# Fitting a nanobody to a secreted actinomycete protein

A glycine, with no side chain to cover its backbone, sat in a loop of our target, a secreted protein from Actinomycetes. The starting nanobody met that loop and laid its third binding loop, CDR3, along a target strand. All structures and binding effects here were computed rather than measured, and could be mistaken.

The target: MTVTGKRARTVITAALAATGAAGLLATTAQPAAAQAVPCVQKIAVVNNGGFTMNFQITTREGALSAATDTYPINQWRLVDLSSTALPEGSDVRPLVHATAGNDELGNVFVSYCTNGQTATYTASGTTLDYQVTLLT

The starting binder, our first baseline: QVQLQESGGGLVQPGGSLRLSCAASGFLDDDDVVTWVRQAPGEGREWVSSINMDNDRTLYADSVKGRFTIARDNVKNTLYLLMDSLKSDDTAVYYCARMHEDEGRVSWGQGTQVTVSS

Predicted starting complex, target first:
């Protein structure tokens, strides 16, 4: 009897039909994040806007880190995701707060892993009309 | 486009309970996440809880896990934050926010004050 759809939580056994998982061992020999996916540990946001700002990191699910301090144009702040409560493997992006202005999310997500790498976004525009863009 | 309005805040004693409401006046779709944050005087905005509108999956900050519950009423287009076992550290203005996967602009409510004091 095959239980499908929502039953992933109750595929009773299918956890143990995962004894075929021993036969799947070869497909999981390597952590995908370590080899193929460009994930990052740190997020930097450069202030190229005509305003002061701070930022938090948010996940695809809406969790938020603590905010940075407020900083002016031509400065940047770095958040090490490993010092946040956000889970490794999350997709993350900055949530920027412009002083007396709008709040804007980074234009794309990046994946979090503990590899020491940094993704850098730049905030550019005015307090009421700015974008937060990942630098490639 | 989406407007949010919080309500239900007030003064309550430690150990007490409150229910906050976040009423949305625009359309929320499956790519929306609604997030509760709070801000105490002199502090930054602290994440409290989130709900994914796609599948009703909820997340809670460690400081509120087991005490707060987020609930949804799709008929009224309203989200609730059910707060139990309140502590003085829970005193803050509570905001709900709408974040959309493909949009940069975040929509915020105006906030509702919760004060936990004996």

## 1. Serine 50 to threonine

I'd call serine 50 to threonine, in CDR2, a heavy loser for predicted binding. The binder's Ser50 had rested against target Gly62 and hydrogen-bonded to its backbone. With threonine, no reliable pose emerged. The hydroxyl remained, so the extra methyl group may have lacked room.

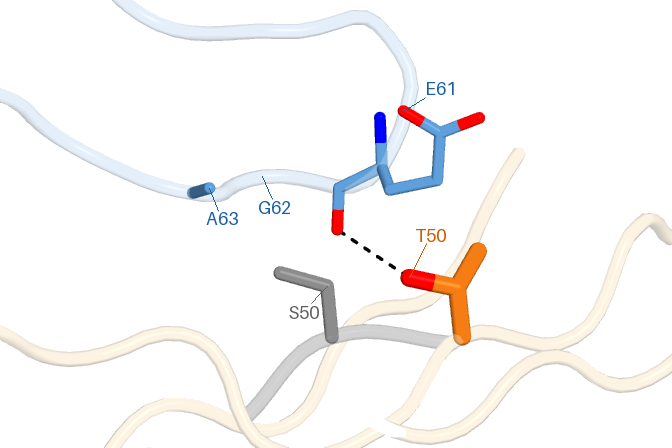
Serine 50 (gray) to threonine (orange), with target Glu61, Gly62 and Ala63 in blue. Each close-up shows one of several predicted models, with close polar atoms joined by dashes; some don't hold up in repeat predictions, and the text doesn't count them.

## 2. Threonine 35 to histidine

With threonine 35 swapped to histidine in CDR1, the binder was predicted to bind far worse. Its Thr35 had also hydrogen-bonded to the backbone of target Gly62. This variant could not be placed with confidence, perhaps because a rigid ring fitted poorly beside the loop.

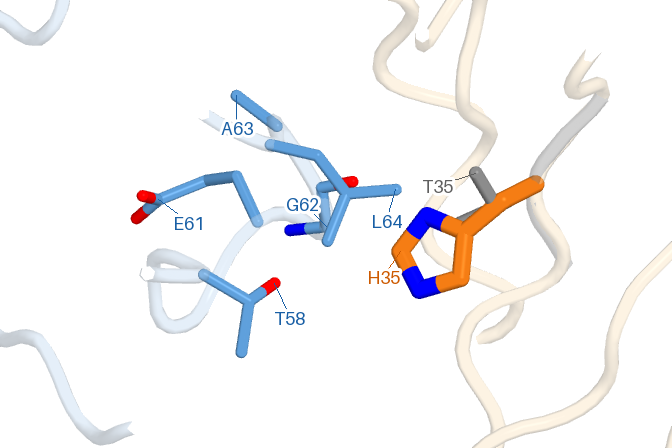
Threonine 35 to histidine, overlaid on the earlier pose near target Glu61, Gly62 and Leu64.

## 3. Threonine 35 to isoleucine

The sequence containing threonine 35 to isoleucine was computed to bind more tightly. The hydrogen bond to target Gly62 gave way to packing against it. Isoleucine branches close to the backbone, like threonine, so it probably kept the fit while adding nonpolar surface. Elsewhere, binder Asp31 gained a salt bridge to target Lys6, and binder Trp108 stopped resting on target Asp103. This became the baseline.

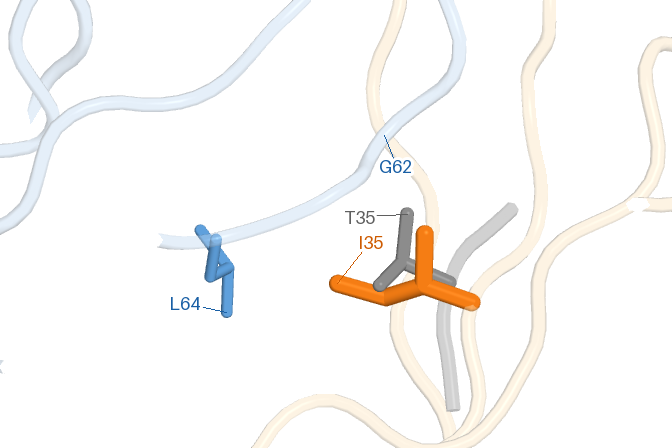
Threonine 35 to isoleucine, beside target Gly62 and Leu64.

## 4. Arginine 105 to proline

I'd call arginine 105 to proline, in CDR3, neutral for predicted binding. Arginine had touched target Asn102 and Glu104, holding the latter through a salt bridge and a backbone hydrogen bond. Proline merely lay against Glu104, and the binder's Asp31 salt bridge vanished too. The contacts did not explain why this cost so little. Arginine stayed.

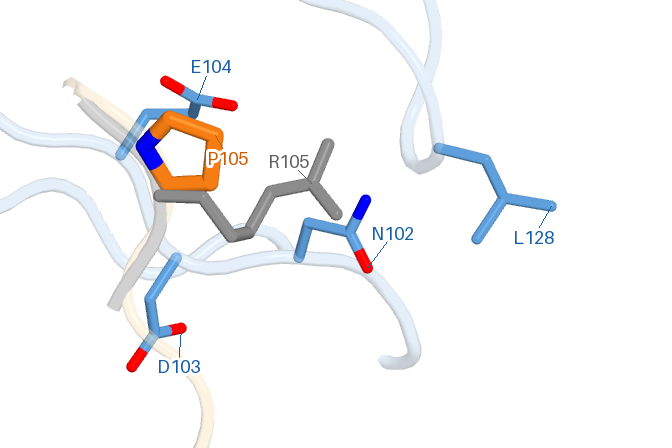
Arginine 105 to proline, with target Asn102, Asp103, Glu104 and Leu128.

## 5. Glycine 104 to tyrosine

With glycine 104 swapped to tyrosine in CDR3, modelled binding improved. Glycine had offered only a backbone hydrogen bond to the backbone of target Leu105. Tyrosine kept it and also settled against target Leu105 and Asn107, suggesting that its ring covered previously unused surface. Although binder Asp31 lost its salt bridge, Tyr104 joined Ile35 in the baseline.

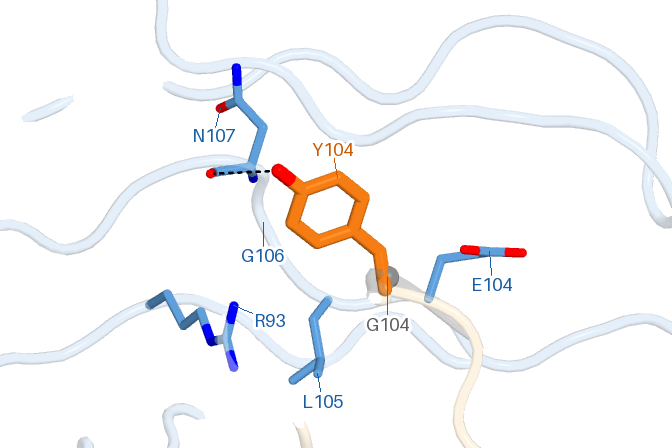
Glycine 104 to tyrosine, near target Arg93, Leu105 and Asn107.

## 6. Aspartate 31 to asparagine

The sequence containing aspartate 31 to asparagine, in CDR1, was predicted to bind about as tightly as before. Aspartate had no lasting contact in this baseline, whereas asparagine touched target Arg7 and hydrogen-bonded to its backbone. Meanwhile, binder Glu101 lost contacts with target Arg93 and Phe109. Gains and losses may have cancelled, and the swap was dropped.

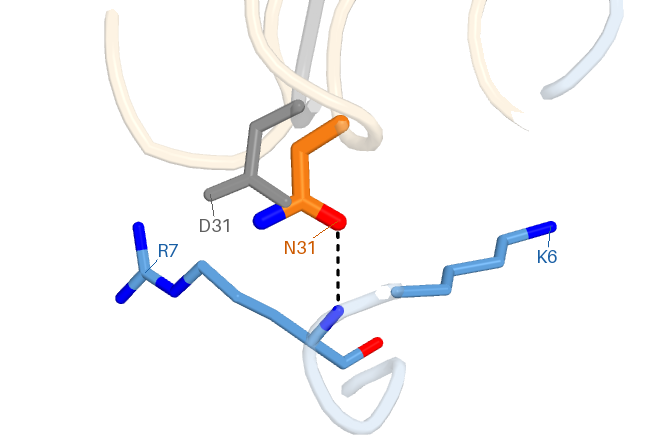
Aspartate 31 to asparagine, with target Lys6 and Arg7.

## 7. Asparagine 52 to arginine

I'd call asparagine 52 to arginine, in CDR2, a winner for predicted binding. Asparagine had made no consistent contact, but the longer, positive arginine formed a salt bridge with target Glu61. That pairing apparently outweighed the loss of binder Leu59's packing against the same glutamate. Arg52 was carried forward.

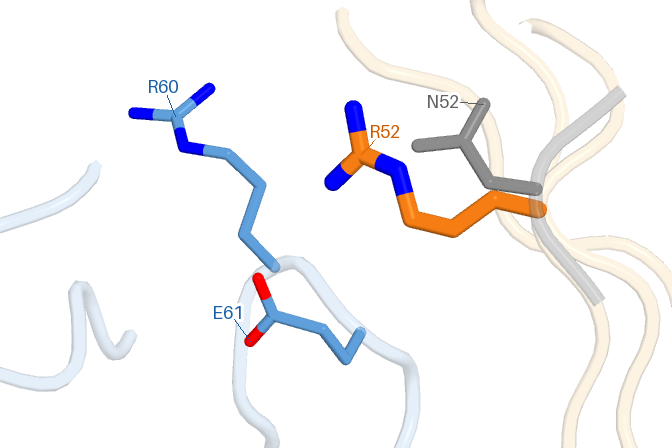
Asparagine 52 to arginine, beside target Arg60 and Glu61.

## 8. Arginine 105 to proline

With arginine 105 swapped to proline on this newer baseline, the binder was expected to bind far worse. Proline retained none of arginine's contacts with target Asn102 and Glu104, and binder Trp47 lost its hydrogen bond to target Gly62.

Remember that this swap had been neutral before the binder acquired Tyr104 and Arg52. Proline restricts the backbone and has no amide hydrogen to donate. Perhaps the flexible glycine next door had accommodated it, although no variant separated the two intervening swaps.

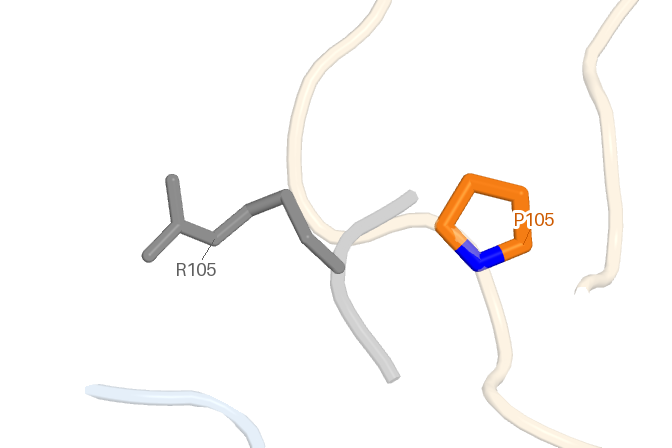
Arginine 105 to proline, with the old binder overlaid on the new pose.

## 9. Valine 106 to histidine

The sequence containing valine 106 to histidine, in CDR3, was computed to bind far more loosely. Valine had nestled against target Leu95 and Leu105. Histidine kept Leu95 and the backbone bond to target Asp103, but leaned on Asp103 instead of Leu105. Binder Tyr104 also stopped packing against that leucine, and binder Trp47 lost its hydrogen bond. The leucine pair probably suited a compact, nonpolar partner better than a polar ring.

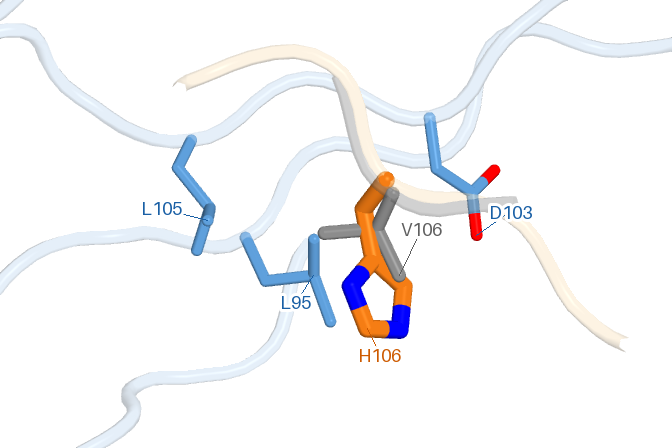
Valine 106 to histidine, with target Leu95, Asp103 and Leu105.

## 10. Isoleucine 35 to leucine

I'd call isoleucine 35 to leucine a loser for predicted binding. The side chain's contact moved from target Gly62 to Leu64. Binder Arg45 gained a salt bridge to target Asp103, but binder Glu101, Tyr104 and Arg105 all gave up contacts. Since these isomers share size and nonpolar character, the position of the branch likely mattered.

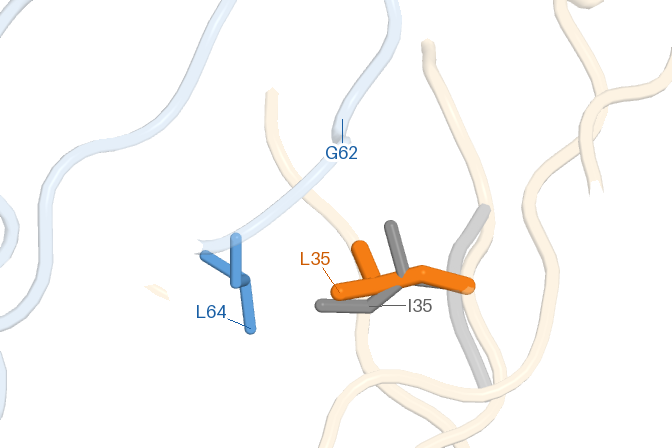
Isoleucine 35 to leucine near target Gly62 and Leu64, with the old binder overlaid on the new pose.

## 11. Arginine 105 to histidine

With arginine 105 swapped to histidine, modelled binding stayed about the same. Histidine preserved the contact with target Asn102 and the backbone hydrogen bond to target Glu104, while a side-chain hydrogen bond replaced the salt bridge. A full positive charge therefore seemed dispensable here. The baseline kept arginine.

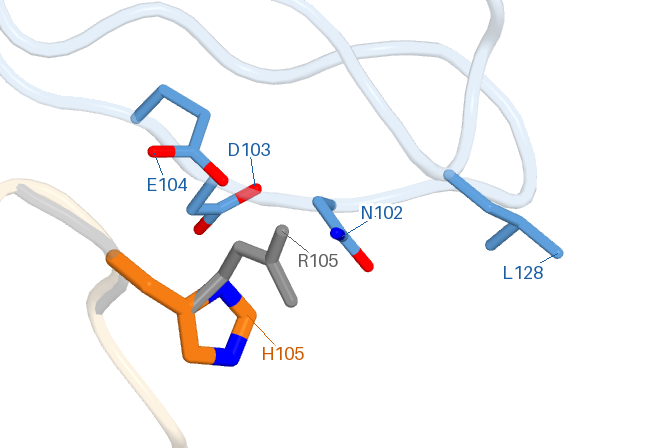
Arginine 105 to histidine, with target Asn102, Asp103, Glu104 and Leu128.

## 12. Serine 50 to tyrosine

The sequence containing serine 50 to tyrosine was predicted to bind far more loosely. In this baseline, binder Ser50 hydrogen-bonded to the backbone of target Glu61. Tyrosine yielded no trustworthy pose, so crowding was only an inference, though it agreed with the threonine result.

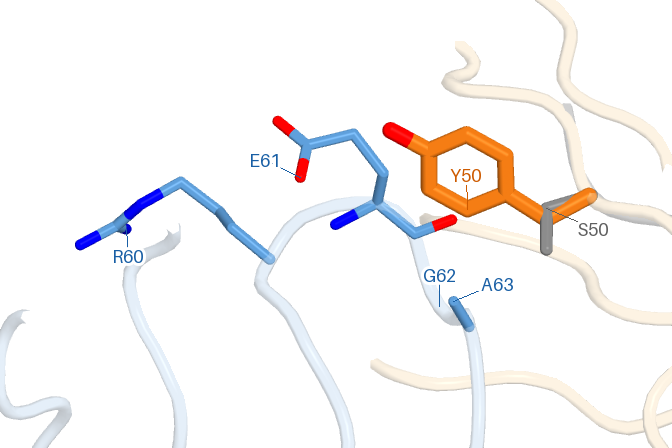
Serine 50 to tyrosine, overlaid on the earlier pose beside target Arg60 through Ala63.

## 13. Serine 50 to lysine

I'd call serine 50 to lysine a loser by a wide margin for predicted binding. You might expect a positive charge to suit target Glu61, whose backbone serine had bonded, but again the binder could not be reliably placed. Branched, aromatic and flexible replacements had all fared badly, pointing to size as the likely limit.

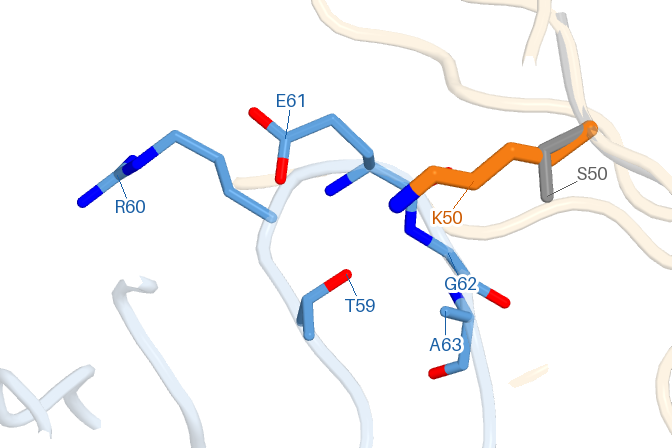
Serine 50 to lysine, overlaid on the earlier pose beside target Thr59 through Ala63.

## 14. Tyrosine 104 to arginine

With tyrosine 104 swapped to arginine, the binder was expected to bind worse. Arginine kept the backbone bond to target Leu105, formed salt bridges with target Glu104 and Asp129, and hydrogen-bonded to the backbone of target Tyr130. However, it gave up tyrosine's packing against Leu105 and its contacts with target Asn107, while binder Arg52 lost its salt bridge. Charged groups pay to shed water, so the new pairs may not have covered those losses.

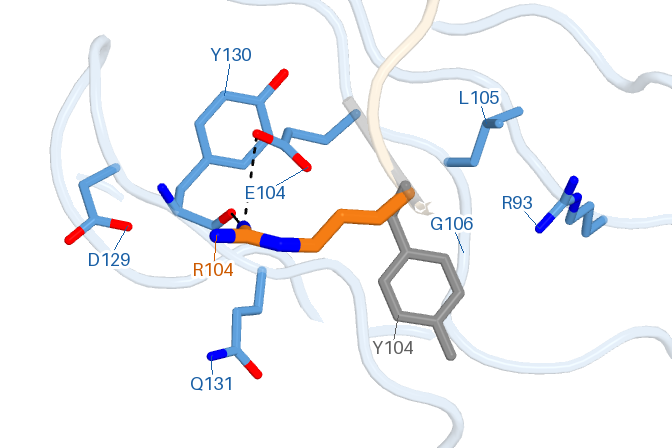
Tyrosine 104 to arginine, near target Glu104, Leu105, Asp129 and Tyr130.

## 15. Histidine 100 to phenylalanine

The sequence containing histidine 100 to phenylalanine, in CDR3, was computed to bind far more loosely. Both residues made a backbone hydrogen bond to target Arg93, and only binder Met99's contact with target Thr58 disappeared. The contacts left so large a drop unexplained.

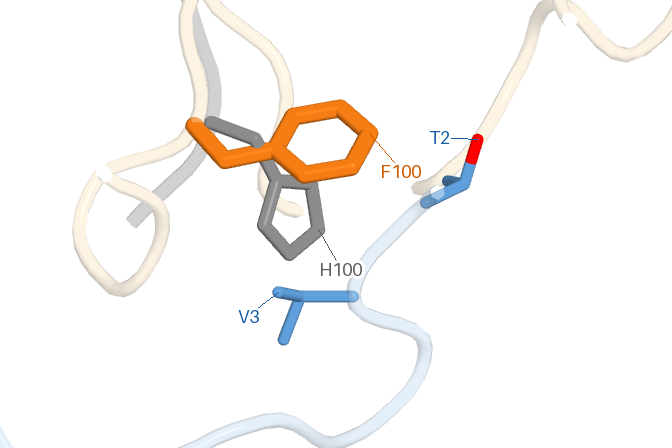
Histidine 100 to phenylalanine near target Thr2 and Val3, with the old binder overlaid on the new pose.

## What the predictions favored

The best design combined threonine 35 to isoleucine, asparagine 52 to arginine and glycine 104 to tyrosine. It was predicted to bind far better than the start, with a confidently modelled interface.

Its sequence: QVQLQESGGGLVQPGGSLRLSCAASGFLDDDDVVIWVRQAPGEGREWVSSIRMDNDRTLYADSVKGRFTIARDNVKNTLYLLMDSLKSDDTAVYYCARMHEDEYRVSWGQGTQVTVSS

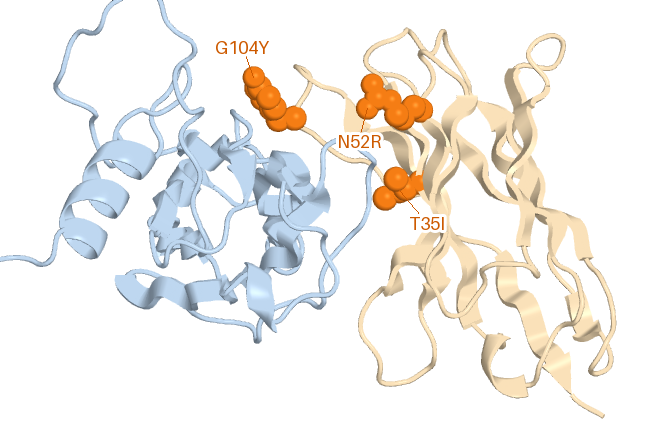
The final complex, with the target pale blue, the binder pale orange and the side chains changed from the start as orange spheres.

At the target's Gly62 loop, the predictions favored a close fit from the binder: a small serine at 50, a nonpolar, early-branching isoleucine at 35, and an arginine at 52 reaching target Glu61. The binder's framework Trp47, never varied, also lay against this loop.

Along the target strand from Asn102 to Leu105, they favored backbone pairing with CDR3, an aromatic tyrosine at binder position 104 and a compact valine at 106. Position 105 accepted arginine or histidine, both bonding to target Glu104. Binder Glu101, also untested, paired with target Arg60.

The predictions argued against enlarging binder position 50, or placing histidine or leucine at 35, phenylalanine at 100, arginine at 104 or histidine at 106. They also disfavored proline at 105 once Tyr104 and Arg52 were present.